Nanobody design review: tRNA-intron endonuclease from the TACK group

The surface this nanobody covers is the end of a helix, the loop leaving it, and a neighbouring hydrophobic patch on the strands of a TACK-group tRNA-intron endonuclease. All structures and outcomes here are computed predictions, not laboratory measurements.

Target sequence: MSNPARGVLLGDRVLVWDREDARRLFSDGFFGKPLGVPKPKGPDFDEPLVLDLVEARYLVEEGRLELVDGGGRRIGRADLRNRCRSSDEYFEEKYRVYRDLRNSGYVVSAGIKFGSDFAVYERGPGIDHAPFLVHVLKSGSPVTANYIILAGRLATAVRKKFVLAVVGKRRTRYLEFEWWRP

Starting nanobody: QVQLVESGGGLVQAGGSLRLSCAVSGRTDGIKVVGWFRQAPGKEREFVAGIRLILGTTYVADSAKGRFTISRDNAKNSVYLQMDSLKPEDTALYYCAAAESIRGQGLYLPELYDYWGQGTQVTVSS

Predicted starting complex, target first:
Amino acid sequence: MSNPARGVLLGDRVLVWDREDARRLFSDGFFGKPLGVPKPKGPDFDEPLVLDLVEARYLVEEGRLELVDGGGRRIGRADLRNRCRSSDEYFEEKYRVYRDLRNSGYVVSAGIKFGSDFAVYERGPGIDHAPFLVHVLKSGSPVTANYIILAGRLATAVRKKFVLAVVGKRRTRYLEFEWWRP
Amino acid sequence: QVQLVESGGGLVQAGGSLRLSCAVSGRTDGIKVVGWFRQAPGKEREFVAGIRLILGTTYVADSAKGRFTISRDNAKNSVYLQMDSLKPEDTALYYCAAAESIRGQGLYLPELYDYWGQGTQVTVSS
Repeated sequence: MSNPARGVLLGDRVLVWDREDARRLFSDGFFGKPLGVPKPKGPDFDEPLVLDLVEARYLVEEGRLELVDGGGRRIGRADLRNRCRSSDEYFEEKYRVYRDLRNSGYVVSAGIKFGSDFAVYERGPGIDHAPFLVHVLKSGSPVTANYIILAGRLATAVRKKFVLAVVGKRRTRYLEFEWWRP
Repeated sequence: QVQLVESGGGLVQAGGSLRLSCAVSGRTDGIKVVGWFRQAPGKEREFVAGIRLILGTTYVADSAKGRFTISRDNAKNSVYLQMDSLKPEDTALYYCAAAESIRGQGLYLPELYDYWGQGTQVTVSS
């Protein structure tokens, strides 16, 4: 087992400066993105790896990442959780979905360019031709029918499936939406 | 805390069909992956089919593609292996297995599964 990668928490992002650490995290699960390289052709990049907080928290909890602040002081799990909660009102719900998907064996990336919380792949971006788009809701949160219709159309247009993850107190329910043509 | 019970095995002629069932009971909320493995005498346990439950994606070994289908029934907490066009080389003890966490492509690896059934025998005669 490799030593955990080392990351520097700067604002709401984590930078992994070590080339070997960065490449290992990217090649083993498509975590993060090389800084300034939106579509890396493989794991042989020289750029630092940029992780968002969802990715960083998952990797820390898995023992694959250790964090320091800009001054080199270690950031523990409790501090990371507090930073995550401060960054996004719905962070905990999104993280539960992220963790469940990762622990099921999927590759999970940001879905913002598709209007969703996550883009979910069976093998990885650039490998799969039919990924899922997952949007996360806290149970009881409002969502408009127009949003659901638009998200479903965009997913279909790019041959992706749209999934709504509704996070309750004890469990998360996943609702796949499919265009019905009577 | 999780029990798996296979059923549906038996003796069938080549070209025939069988449907295996895996009833999953206990604390099932944490189960992420269910897989079917088989072991012929003197051989290692090998992956047959699997399902990642959250999104329902399915995976079938190359030797069984086009012939075997894995599915689930959430209401019954059950996973099924429909086996069509059976061949004598499909003869084996078939196991259902479940896992609470499997990263990446680990669903093909029997050592990563947490819970195992006792197996059900499938025998395909010539």

Numbering is sequential along each chain, not by an antibody scheme. In the starting design, the first baseline, the binder's CDR2 sets Leu55 among target Leu101, Tyr106, Val120, Phe132 and Val163. Lys32 in CDR1 pairs with target Asp100, and Ile102 in CDR3 makes main-chain hydrogen bonds with target Asn103 and Gly105. All swaps are in the binder.

Trial 1. Ile54Leu, in CDR2, gives a poorer predicted binder. Leucine keeps isoleucine's contacts with target Asp100 and Tyr174 and adds Leu101 and Ser104, while the backbone of binder Leu55 gains a hydrogen bond to target Tyr106. However, Leu55 leaves target Val163, and binder Tyr59 and Ile102 lose hydrogen bonds to target Glu122 and Gly105, respectively. The altered branching may shift how the loops sit. Ile54 stays.

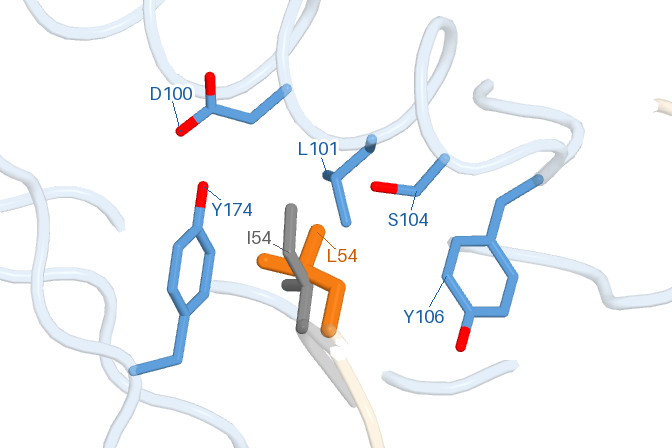
Ile54Leu, with the old side chain gray, the new one orange, and target Asp100, Leu101, Ser104, Tyr106 and Tyr174 blue. Dashes in these pictures mark polar contacts in a single prediction; a bond that most other predictions lack is treated as absent in the text.

Trial 2. Lys32Leu in CDR1 and Arg52Lys in CDR2 are together strongly favored by the calculation. Position 32 gives up its salt bridge to target Asp100, but leucine still lies against Asp100 and Ser104 and adds Asn103. At 52, the hydrogen bond moves from the backbone of target Ser104 to that of Gly105, and lysine rests along Ser104, Gly105 and Tyr106. A closer fit around the helix end may outweigh the lost charge pair, though neither swap can be credited alone. Both enter the baseline.

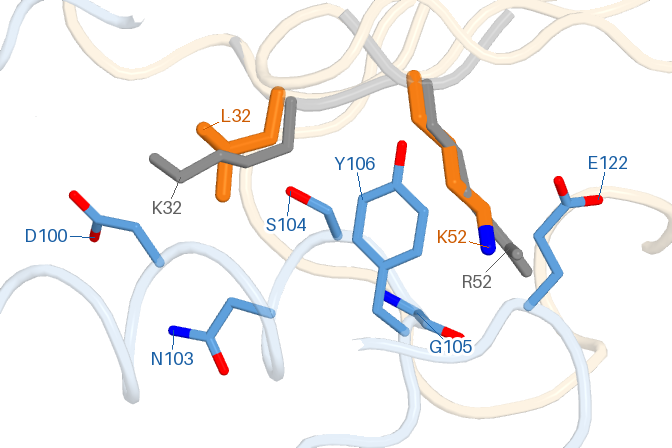
Lys32Leu and Arg52Lys beside target Asp100, Asn103, Ser104, Gly105 and Tyr106.

Trial 3. Leu32Tyr with Leu55Val makes a far poorer predicted binder. Tyr32 keeps leucine's helix contacts and adds a hydrogen bond to target Asp100. Val55, however, reaches only Phe132 in the target's hydrophobic patch. Binder Lys52 also loses its bond to target Gly105, and binder Ile54 and Thr57 lose some packing. Valine is probably too short for the patch, although the bulky tyrosine may share the blame. Neither swap is kept.

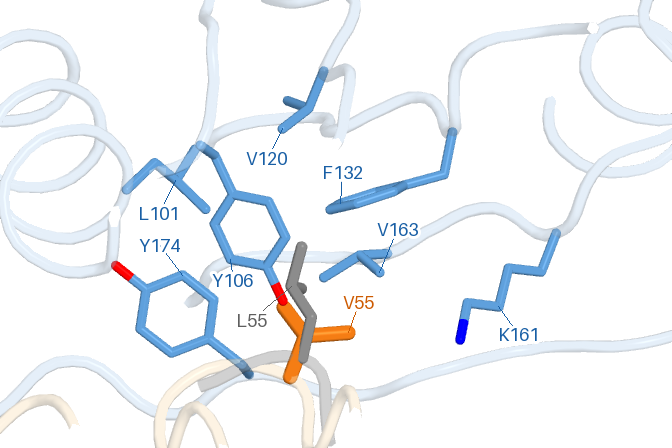
Leu55Val with target Leu101, Tyr106, Val120, Phe132 and Val163.

Trial 4. Lys52Leu, paired with Ser101Leu in CDR3, is heavily disfavored. In the baseline, Lys52 hydrogen-bonds to the backbone of target Gly105 and Ser101 touches target Asn103. The variant cannot be placed reliably on the target, so there are no new contacts to read. A leucine side chain cannot donate that hydrogen bond, which is one possible cause, but the two swaps are not separated. The baseline stands.

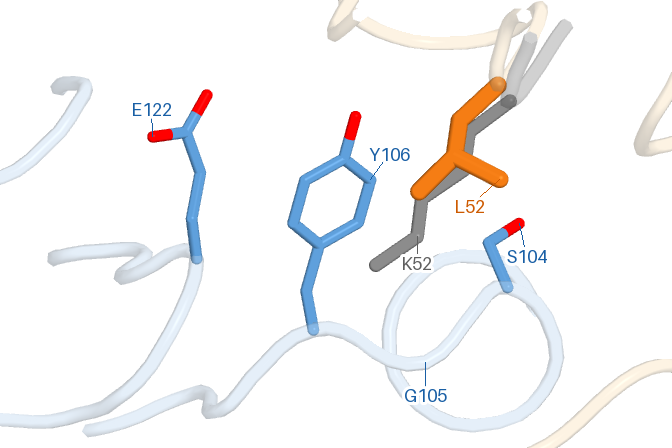
Lys52Leu with target Ser104, Gly105, Tyr106 and Glu122.

Trial 5. Leu55Phe is disfavored by the calculation. The ring meets the same hydrophobic target residues as leucine, but nearby binder Thr57 no longer rests against target Tyr106 and Phe132. The larger side chain seems to fit only at its neighbour's expense, so Leu55 remains.

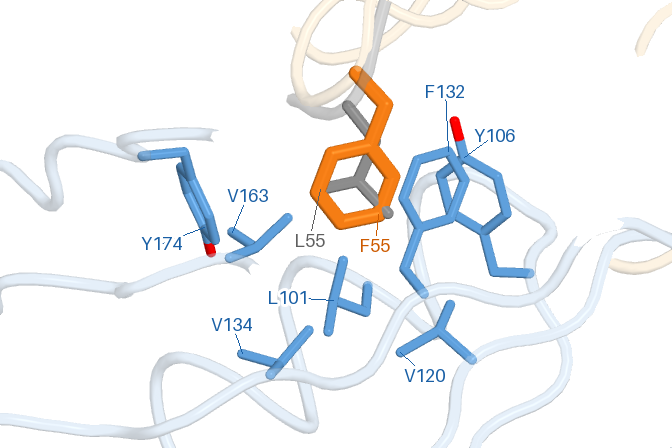
Leu55Phe among target Leu101, Tyr106, Val120, Phe132 and Val163.

Trial 6. Leu32Ile yields a much poorer predicted binder. Where leucine spans target Asp100, Asn103 and Ser104, isoleucine touches only Ser104. Binder Lys52 also lets go of target Gly105, and binder Tyr59 loses its hydrogen bond to target Glu122. The two isomers are similarly hydrophobic, so shape is the likely cause: branching next to the backbone may keep the side chain from lying along the helix. The baseline keeps Leu32.

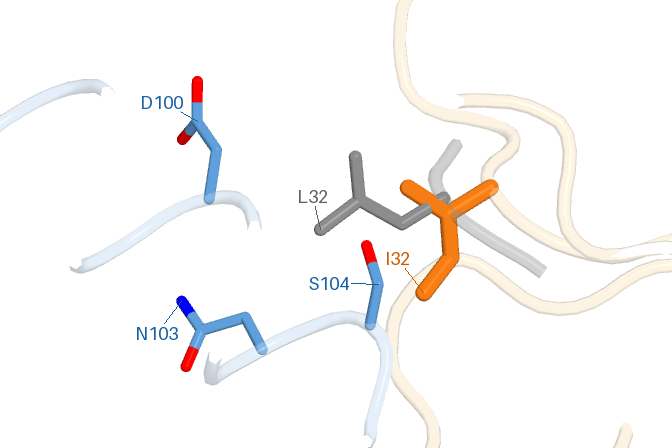
Leu32Ile beside target Asp100, Asn103 and Ser104.

Trial 7. Ser101Lys produces a better predicted binder. Lysine preserves serine's contact with target Asn103 and adds a salt bridge to target Glu62, on a helix. Its length and positive charge probably let it use an acidic group beyond serine's reach. Lys101 joins the baseline.

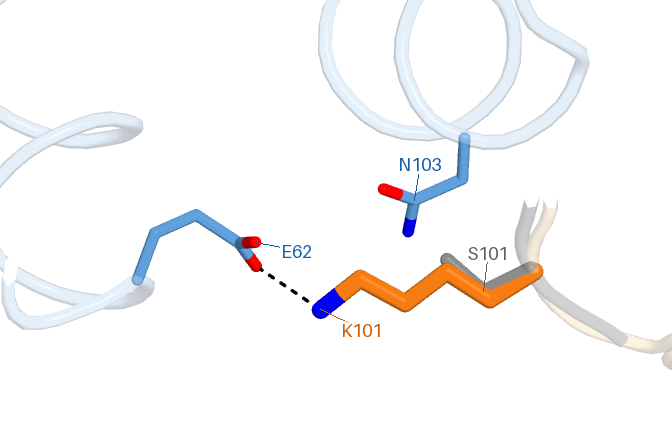
Ser101Lys with target Glu62 and Asn103.

Trial 8. Lys52Arg with Tyr59His leaves the prediction about level. Arginine hydrogen-bonds to the backbone of target Ser104 in place of Gly105. His59 loses tyrosine's bond to target Glu122, while binder Gln105 gains one to that residue's backbone. These exchanges may offset each other. The result also hints, without isolating it, that Leu32 matters more than Lys52 in trial 2. Neither swap is adopted.

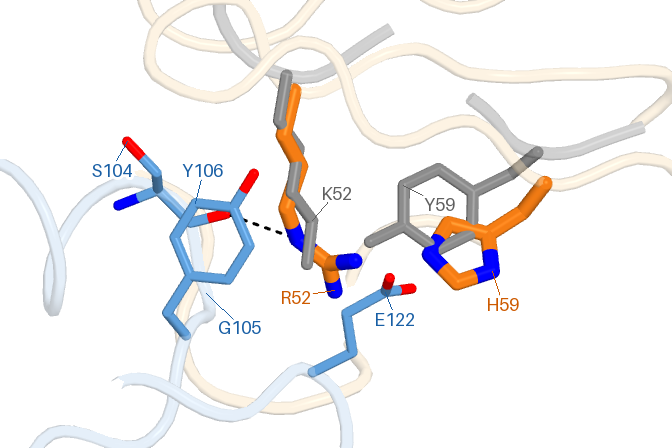
Lys52Arg and Tyr59His with target Ser104, Gly105, Tyr106 and Glu122.

Trial 9. Asp29Tyr, in CDR1, is neither favored nor disfavored. Aspartate has no stable target contact, whereas tyrosine lies against target Arg170 and Arg171 and hydrogen-bonds to the Arg170 backbone. The contacts do not explain why these additions bring no benefit. Asp29 stays.

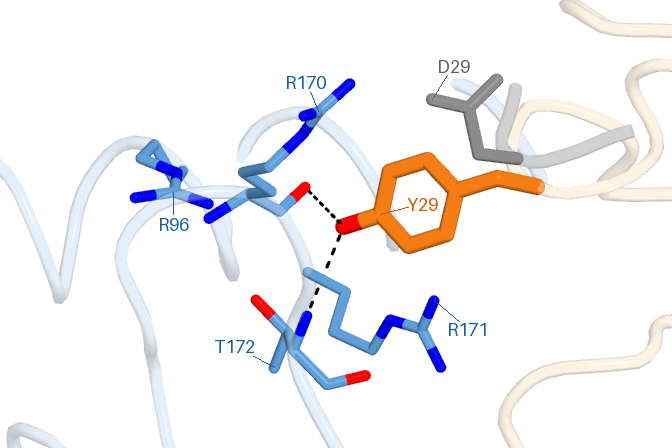
Asp29Tyr near target Arg96, Arg170, Arg171 and Thr172.

Trial 10. Thr57Val gives an essentially equal predicted binder. Valine, similar in shape, keeps the packing against target Tyr106, Glu122 and Phe132 but lacks the hydroxyl that bonds to Tyr106. The backbone of binder Ile54 gains a bond to that tyrosine instead. Either this compensates, or shape matters more than polarity here. The baseline retains Thr57.

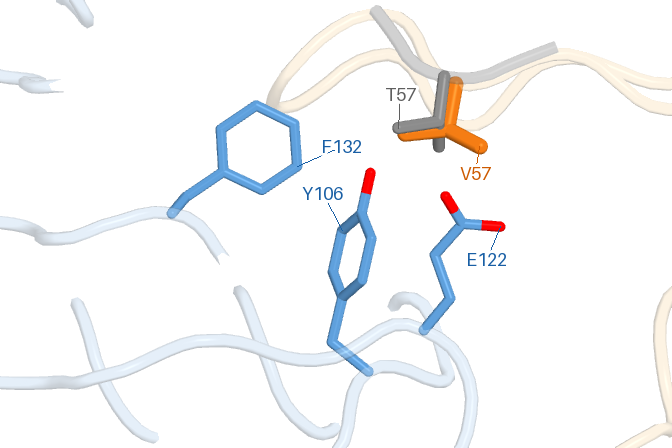
Thr57Val against target Tyr106, Glu122 and Phe132.

Trial 11. Ile31Thr in CDR1 and Ile102Val in CDR3 are disfavored as a pair. Neither residue at 31 holds a contact with the target, and Val102 keeps the main-chain bonds to target Asn103 and Gly105. The contacts therefore leave the loss unexplained, though Ile31 might help support its own loop. Both swaps are dropped.

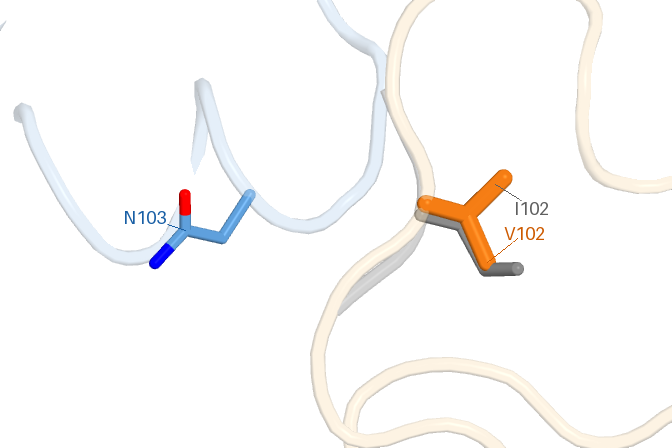
Ile102Val beside target Asn103.

Trial 12. Gly30Asp with Ile102Val makes little difference to the calculation. Position 30 has no lasting target contact in either form. Val102 keeps the main-chain bond to target Asn103, loses the one to Gly105 and touches Ser104, while binder Arg103 gains a salt bridge to target Asp28. Since valine is tolerated here, suspicion in trial 11 leans toward Ile31Thr, without proof. The baseline is unchanged.

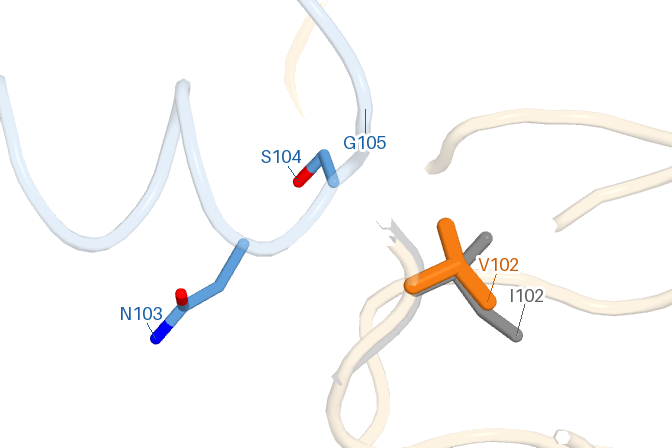
Ile102Val with target Asn103, Ser104 and Gly105.

Trial 13. Glu100Arg and Leu112Gln, both in CDR3, make a better predicted binder. Binder position 100 only grazes target Asn103 before and after, and 112 has no persistent contact. The gains appear elsewhere: binder Arg103 forms a salt bridge with target Asp28, binder Tyr59 settles against target Glu122, and binder Gln105 bonds to the Glu122 backbone. The swaps may act indirectly, through loop shape or overall charge, and their shares are unknown. Both are carried forward.

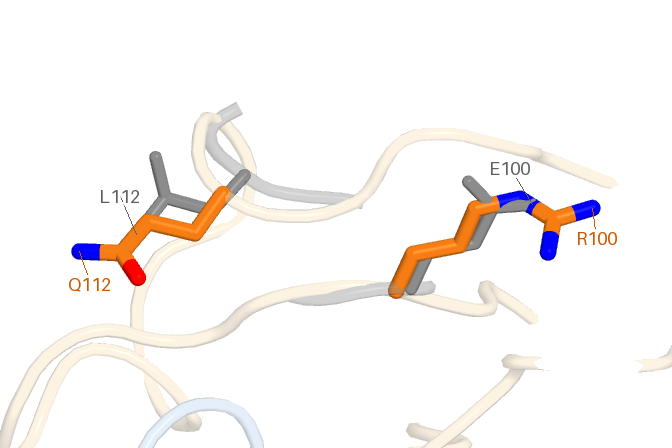
Glu100Arg and Leu112Gln, with no target residue near enough to be drawn.

Trial 14. With Leu55Ile, the design is a poorer predicted binder. Isoleucine keeps target Tyr106 and Phe132 but misses Leu101, Val120 and Val163. Binder Val33 and Thr57 lose contact with target Ser104 and Phe132, respectively, and binder Lys52 loses its bond to target Gly105. As with valine, early branching appears to limit reach into the patch. Leu55 is retained.

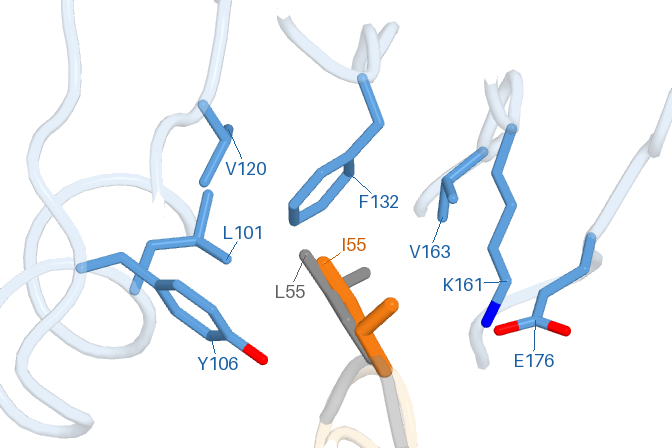
Leu55Ile with target Leu101, Tyr106, Val120, Phe132 and Val163.

Trial 15. Lys52Pro combined with Tyr59Ser is disfavored. Proline touches only target Tyr106, giving up lysine's contact with Ser104 and its bond to Gly105. Serine loses tyrosine's hold on target Glu122, and binder Gln105 no longer bonds there either. Both replacements seem too short to reach the polar partners, and proline may also constrain CDR2. Neither is kept.

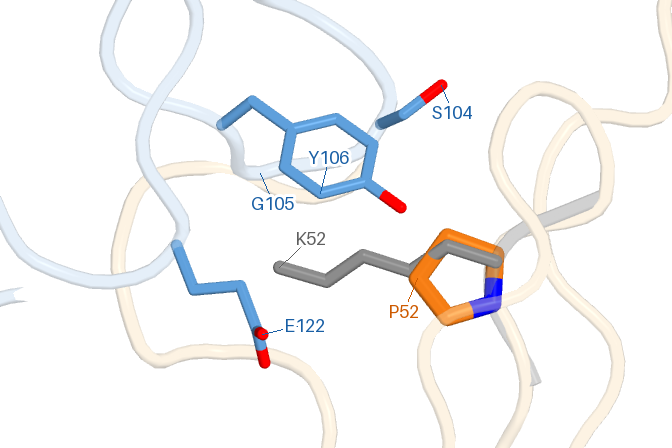
Lys52Pro beside target Ser104, Gly105, Tyr106 and Glu122.

The best design is the baseline from trial 13, carrying Lys32Leu, Arg52Lys, Glu100Arg, Ser101Lys and Leu112Gln. It is a far better predicted binder than the start, and its interface is modelled with confidence.

Final nanobody: QVQLVESGGGLVQAGGSLRLSCAVSGRTDGILVVGWFRQAPGKEREFVAGIKLILGTTYVADSAKGRFTISRDNAKNSVYLQMDSLKPEDTALYYCAAARKIRGQGLYLPEQYDYWGQGTQVTVSS

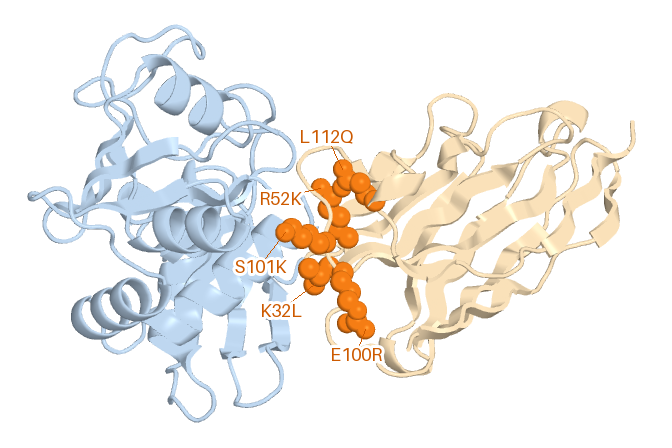
The whole final complex, with the target pale blue, the binder pale orange, and side chains that differ from the start as orange spheres.

On this target, the predictions favor closely fitted leucines at two binder positions. Leu55 fills the patch formed by target Leu101, Tyr106, Val120, Phe132 and Val163, and Leu32 lies along the helix at target Asp100, Asn103 and Ser104. Beside them, binder position 54 does better with isoleucine than leucine, while 57 accepts threonine or valine.

Around that core, the favored contacts are polar. Binder position 52 suits a long hydrogen-bond donor, lysine or probably arginine, directed at the target backbone where the helix ends. Binder Tyr59 meets target Glu122, although its hydrogen bond appears replaceable. CDR3 contributes main-chain bonds from position 102 and positive side chains at 101 and 103 that reach target Glu62 and Asp28, with Arg100 and Gln112 favored as a pair.

The calculations argue against isoleucine at 32 or 55 and phenylalanine at 55. Less certainly, because they come in paired swaps, they also disfavor tyrosine at 32, valine at 55, nonpolar residues at 52 and threonine at 31. Extra contacts alone, as at 29 and 54, do not improve predicted binding; the favored designs add them while keeping the central fit intact.